The target was coenzyme PQQ synthesis protein D (PqqD) from Hathewaya histolytica.

Target sequence: MKRGNNIKRNDNFLLYVPHIKHKEWELRKGNIVLFFRHDKVIEKVMAWLFNKPTVTDIKLDKISSQVWLLIDDKKNILEIAEKIRENTKDNLEISSKRLILFLRYLCSKGWIYFTK

Starting nanobody, numbered sequentially along the chain: QVQLVESGGGSVQAGGSLRLSCAASGYTSSLVRMGWFRQAPGKEREGVAALILFFGRPYYADSVKGRFTVSLDNAKNTVYLQMNSLKPEDTALYYCAARTDYSSDWSDPETYDYWGQGTQVTVSA

The two are predicted to dock like this:
């Protein structure tokens, strides 16, 4: 956990630009699916011994997928928040706080990074 | 470490309502999903409802859709399960669960990292 004061002291974090780092993903019927390969020698041996797959995936929900697709190396977090509100007409109230939490989660997993 | 504490269980007659609460404490900023599971005697634990904490989209088992509502109080780190129109088949031990990783499979109990002790719900005919 990275404890600072609160988001107010980092008001300019909304101006940071996220970038996709995890390159193995695809769009399937509106959902982003991330793929993780477990194909090192030891992983292959364990998969054979325990009858387990060597590729696993994570499917993002519809809104998380729309956020992922908006990560284009150009839009900052504020612009992504504005675009998500425009694109999600289902009376969804996405706060900038919730978007920041999601993007920080993605960063903590090593799936994205930020630039100023 | 995250700790989950359920409350709100009890006995009601069919058609009644109960509201379960699950208070999360500890390193709660790492949580991605919270959900409710239930287990009736002699049955396997099954998913009831869940939320992805970032955007609050709920998921429900077909057997409870329209009767149960899951919601989040971010300020209190508490997830609620409002159970209306209760039926005897809703009788079970209800567990709160939480997950630190993202997944589209909200109903698989093996994917959850933290569990509460459970709270009993009994619905009499």
């Amino acid at each position: 956990m990275k404890r600072g004061n609160n988001i107010k002291r980092n008001d300019n974090f909304l101006l940071y630009v996220p970038h996709i780092k995890h390159k193995e993903w695809e769009l399937r019927k509106g959902n982003i699916v991330l793929f993780f390969r477990h194909d090192k020698v030891i992983e292959k041996v364990m998969a054979w011994l325990f009858n387990k797959p060597t590729v696993t995936d994570i499917k993002l929900d519809k809104i998380s997928s729309q956020v992922w697709l908006l990560i284009d190396d150009k839009k900052n977090i504020l612009e992504i928040a504005e675009k998500i509100r425009e694109n999600t007409k289902d009376n969804l109230e996405i706060s900038s706080k919730r978007l920041i939490l999601f993007l920080r989660y993605l960063c903590s997993k090593g799936w994205i990074y930020f630039t100023k | 470490q995250v700790q989950l504490v359920e409350s709100g269980g009890g006995s009601v007659q069919a058609g009644g309502s109960l509201r379960l609460s699950c208070a999360a404490s500890g390193y709660t900023s790492s949580l991605v999903r919270m959900g409710w599971f239930r287990q009736a005697p002699g049955k396997e634990r099954e998913g009831v409802a869940a939320l992805i904490l970032f955007f609050g989209r709920p998921y429900y088992a077909d057997s409870v859709k329209g009767r149960f509502t899951v919601s989040l109080d971010n300020a209190k780190n508490t997830v609620y399960l409002q159970m209306n129109s209760l039926k005897p088949e809703d009788t079970a031990l209800y567990y709160c669960a939480a997950r630190t990783d993202y997944s589209s499979d909200w109903s698989d109990p093996e994917t959850y990292d933290y569990w509460g002790q459970g709270t009993q719900v009994t619905v009499s005919a």

All structures and binding effects here were computed rather than measured, so they may be mistaken.

## Variant 1: D101T/Y102N/S104Q

The CDR3 replacements D101T/Y102N/S104Q greatly reduced predicted binding relative to the starting design, which served as the baseline. Originally, binder D101 formed a salt bridge with target K109, and binder S104 rested against target K59. Binder Y102 lay against target I58, L60 and Y105, hydrogen-bonding to D61, S64 and, through its backbone, Y105.

The variant could not be placed reliably on the target. Losing both a charge and a large ring was a plausible cause, but the individual effects could not be separated.

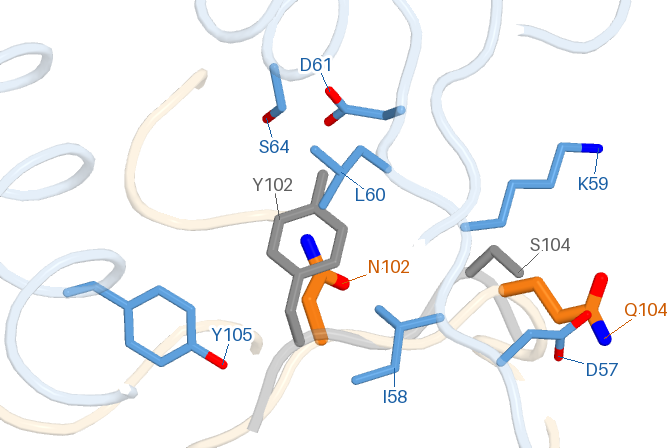
Y102N and S104Q overlaid on the baseline pose near target I58, K59, L60, D61 and Y105, with old side chains gray, new ones orange and target residues blue. Dashes in these pictures mark polar contacts in a single prediction; the text counts only contacts that most of the models share.

## Variant 2: L53Y/R57M/D101V

Computed binding also went far down with L53Y/R57M/D101V. In the baseline's CDR2, the L53 backbone hydrogen-bonded to target R98, and R57 leaned on target I63. No dependable pose emerged to show what tyrosine and methionine did instead. Valine at binder position 101 could not form a salt bridge with target K109, which may have contributed.

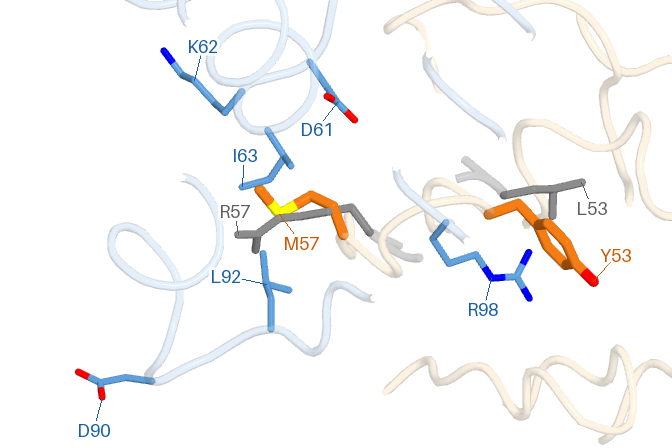
R57M and L53Y, shown with target D61, K62, I63 and R98.

## Variant 3: R57T/D101E/Y102I

R57T/D101E/Y102I was predicted to be helpful and became the baseline. Where arginine had touched target I63, binder T57 contacted and hydrogen-bonded to target D61. Binder E101, one carbon longer than aspartate, kept the salt bridge to target K109 and added a hydrogen bond to target Y105.

Binder I102 retained only the tyrosine's packing and backbone hydrogen bond with target Y105. Elsewhere, binder L53 lost its bond to target R98, and binder F55 lost contact with target I94. The new polar contacts may have outweighed these losses, though no single replacement could be credited.

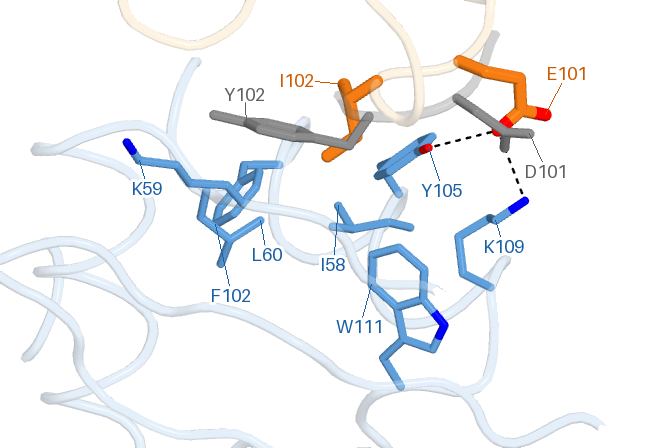
Y102I and D101E beside target I58, L60, F102, Y105 and K109.

## Variant 4: F54L/F55A

With F54L/F55A in CDR2, predicted binding was sharply reduced. The two rings had covered a largely hydrophobic, helical surface: binder F54 met target L101, F102 and Y105, while binder F55 met target I63, S64, V67, R98, L99 and F102. The variant had no trustworthy pose. Leucine and alanine probably offered too little surface to cover that patch.

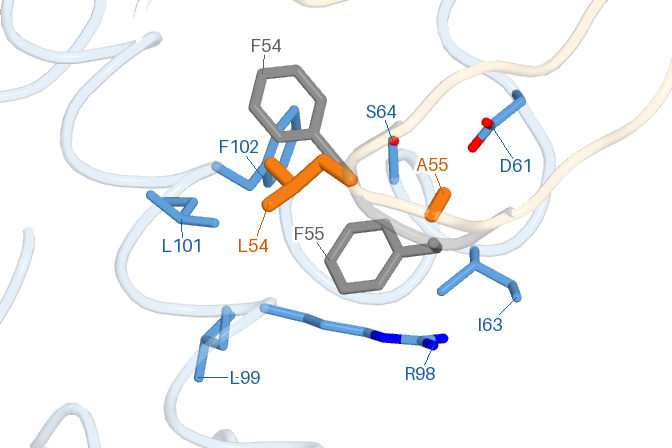
F55A and F54L superimposed on the baseline pose, with target I63, R98, L99, L101 and F102.

## Variant 5: E101R

On its own, E101R was predicted to be very harmful. The binder's glutamate had paired with target K109 and hydrogen-bonded to target Y105, and with arginine no reliable complex was found. The likely explanation was charge reversal, which would replace an attraction to the lysine with repulsion, although arginine's bulk could also have mattered.

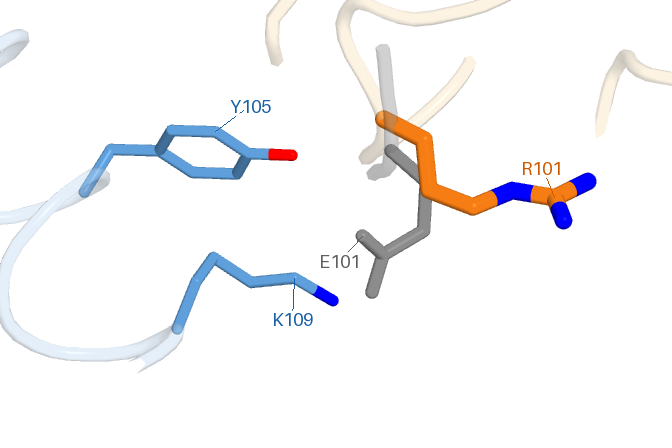
E101R next to target Y105 and K109.

## Variant 6: I52V/F55P/I102L

Computed binding went down for I52V/F55P/I102L. Binder I52 had only grazed target D61, and valine made no stable contact. Binder L102 kept the same contacts with target Y105 as isoleucine. Binder P55, however, reached only target D61 and I63, giving up most of the phenylalanine's patch.

The nanobody also shifted: its F54 moved off target L101 and Y105 and onto V67 and I94, while its L53 settled against target R98. The missing ring seemed the likeliest cause, but that replacement was not tested alone.

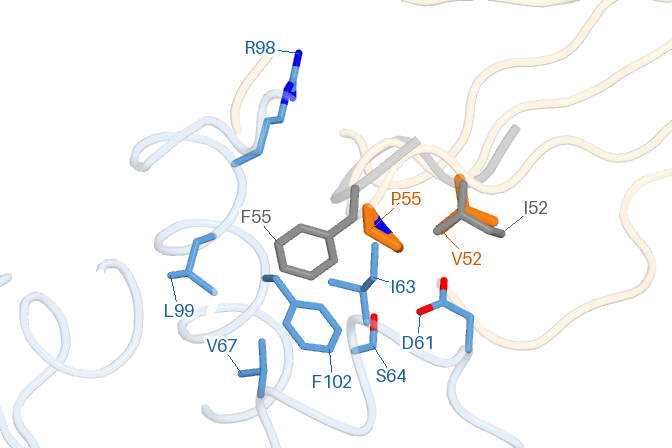
F55P and I52V with target D61, I63, V67, R98 and F102.

## Variant 7: F54I/S103G

Predicted binding was much reduced by F54I/S103G, and the resulting pose was uncertain. Binder S103 had no persistent target contact in this baseline, so suspicion fell on the loss of binder F54. Isoleucine is hydrophobic too, but its short, branched shape may have been a poor substitute for a flat ring against target L101, F102 and Y105.

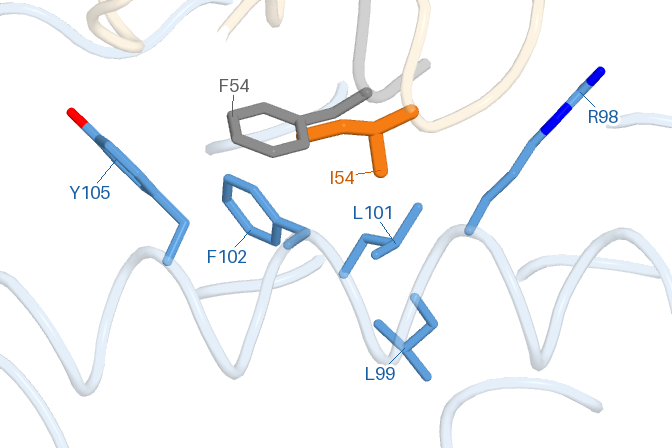
F54I among target R98, L99, L101, F102 and Y105.

## Variant 8: T57L/E101Q/I102S

T57L/E101Q/I102S sent computed binding steeply down. With no credible pose to inspect, only the chemistry offered clues. Leucine lacked the hydroxyl that suited binder T57 to target D61, glutamine lacked the charge to pair with target K109, and serine offered little hydrophobic surface for target Y105. Any or all could have contributed.

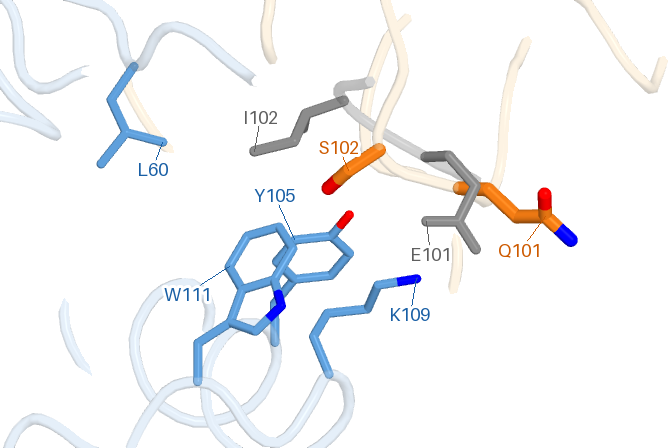
I102S and E101Q placed on the baseline pose near target L60, Y105, K109 and W111.

## Variant 9: F54I/Y59I/I102N

The combination F54I/Y59I/I102N was predicted to be strongly harmful and gave no well-defined complex. Binder Y59 had merely brushed target D61, whereas binder F54 and I102 both pressed against target Y105. Removing the ring from one and making the other polar may have undermined the packing around that tyrosine from both loops.

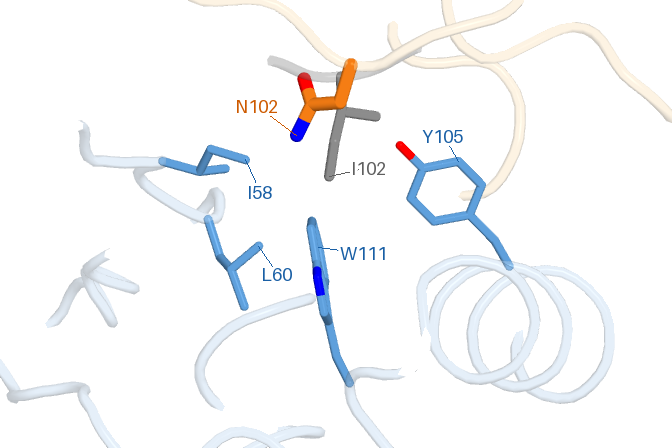
I102N overlaid on the baseline pose, with target I58, L60, Y105 and W111.

## Variant 10: F54Y

F54Y, which added just a hydroxyl, reduced predicted binding. The tyrosine still contacted target L101, F102 and Y105, and binder L53 even regained its backbone hydrogen bond to target R98. The contacts therefore did not explain the decline. One possibility was the cost of drawing a polar group out of water into a mostly hydrophobic site.

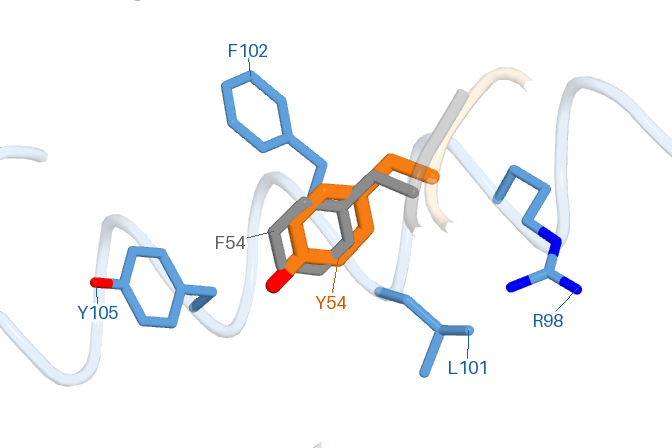
F54Y alongside target R98, L101, F102 and Y105.

## Variant 11: T57R/E101T/I102Y

Computed binding dropped far below the baseline with T57R/E101T/I102Y, and no reliable pose remained. Two replacements restored starting residues, so this variant differed from the starting nanobody only in having threonine instead of aspartate at 101. Since that nanobody had a defined pose, the comparison pointed to the missing salt bridge with target K109.

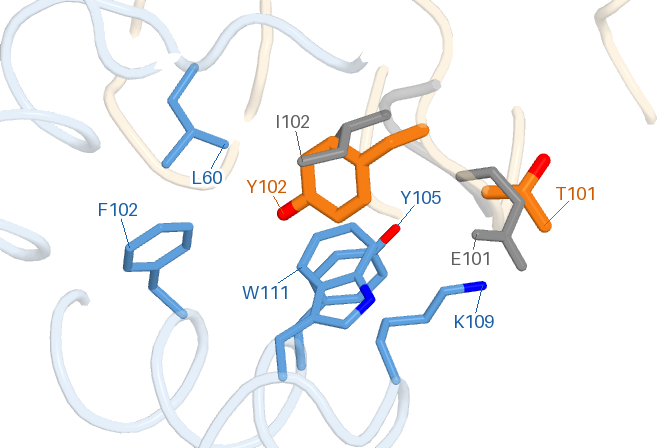
I102Y and E101T near target L60, F102, Y105 and K109.

## Variant 12: E101L/S103F

E101L/S103F was predicted to be highly harmful. Leucine could reproduce neither of the glutamate's polar contacts with target Y105 and K109, and phenylalanine added bulk where the binder's serine had made no lasting contact. The pose was too uncertain to judge the new ring, but the result matched every other loss of the acid at binder position 101.

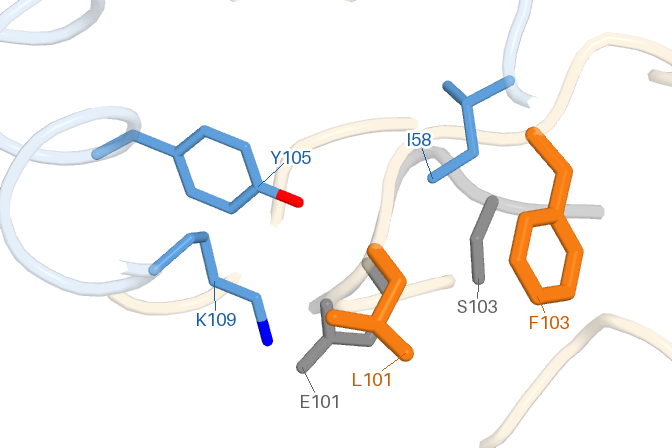
S103F and E101L with target I58, Y105 and K109.

## Variant 13: I102V

Predicted binding was reduced when I102V trimmed one carbon from the side chain. Valine kept both the backbone hydrogen bond and the packing with target Y105, so no lost contact accounted for the result. The smaller residue may simply have buried less hydrophobic surface.

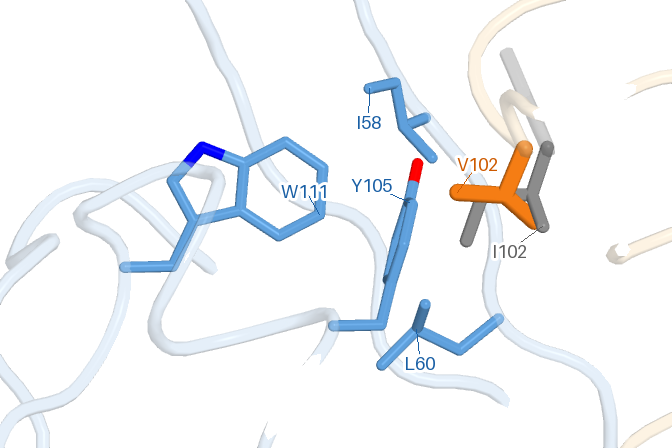
I102V beside target I58, L60, Y105 and W111.

## Variant 14: I102F

I102F greatly improved predicted binding and was carried into the baseline. Isoleucine had packed only against target Y105, whereas the new ring also reached target L60 and the target's own F102. Hydrogen bonds to target Y105 were rearranged: those from binder E101 and the backbone at binder position 102 disappeared, and one formed from the binder's T100 backbone. Framework residue K76 also gained contact with target L101.

The ring probably filled this hydrophobic site more completely. The starting tyrosine had been aromatic too, but the two rings were never compared in otherwise identical binders.

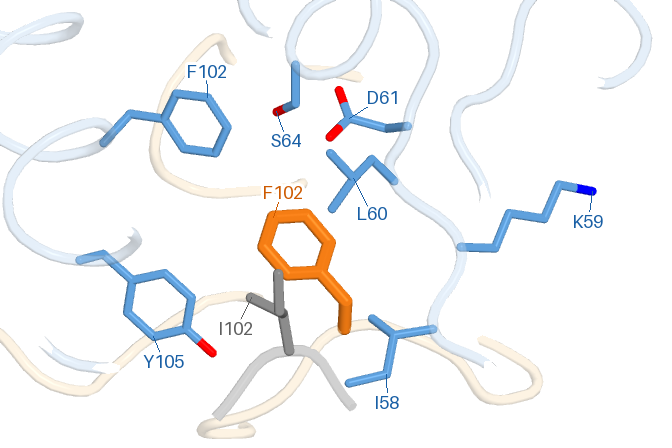
I102F among target I58, L60, S64, F102 and Y105.

## Variant 15: G56E/S103G

Computed binding went up with G56E/S103G, and both replacements were kept. Binder G56 had made no consistent contact, while glutamate lay against target R98 and formed a salt bridge with it. Binder S103, which in this baseline hydrogen-bonded to the backbone of target K59, became a glycine that only skimmed target I58 and K59. Binder K76 lost contact with target L101. The new charge pair was the more obvious source of the gain, although neither replacement was tested alone.

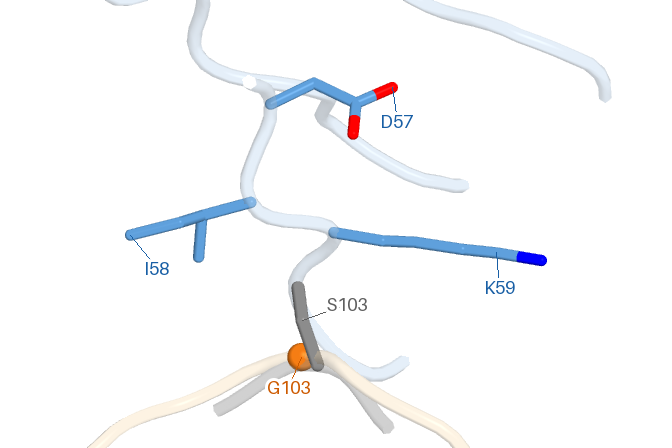
S103G next to target D57, I58 and K59.

## The final design and the target's preferences

Variant 15 was the best design overall. It carried G56E/R57T/D101E/Y102F/S103G relative to the start, and its predicted binding was greatly improved, with a confidently modelled interface.

Final sequence: QVQLVESGGGSVQAGGSLRLSCAASGYTSSLVRMGWFRQAPGKEREGVAALILFFETPYYADSVKGRFTVSLDNAKNTVYLQMNSLKPEDTALYYCAARTEFGSDWSDPETYDYWGQGTQVTVSA

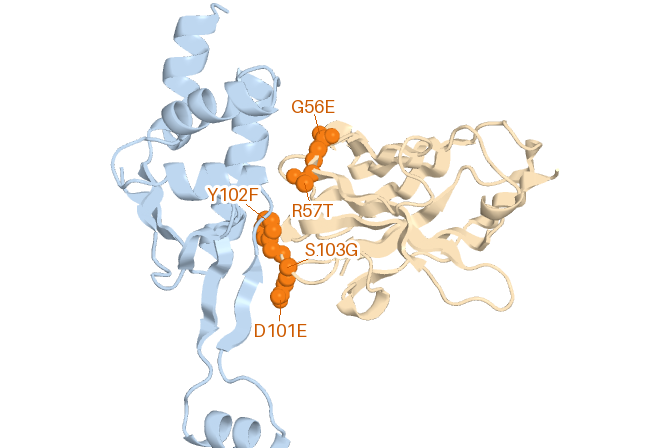
The whole final complex, with the target pale blue, the binder pale orange and side chains that differ from the start as orange spheres.

The predictions favored phenylalanines at binder positions 54, 55 and 102, all gathered around target F102. Binder F54 also covered target L101 and Y105, binder F55 covered the patch around target I63, V67 and L99, and binder F102 extended to target I58, L60, S64 and Y105. Binder V32 and the T100 backbone further engaged target Y105.

Around this core, the predictions favored complementary polar groups. The best supported was an acid at binder position 101 facing target K109. Glutamate at 56 for target R98 and threonine at 57 for target D61 also appeared suitable, though each arrived with other replacements.

The changes to avoid, according to the predictions, were neutralizing or reversing the charge at binder position 101, replacing the rings at 54 and 55 with smaller aliphatic residues, adding a hydroxyl at 54, and shrinking the side chain at 102.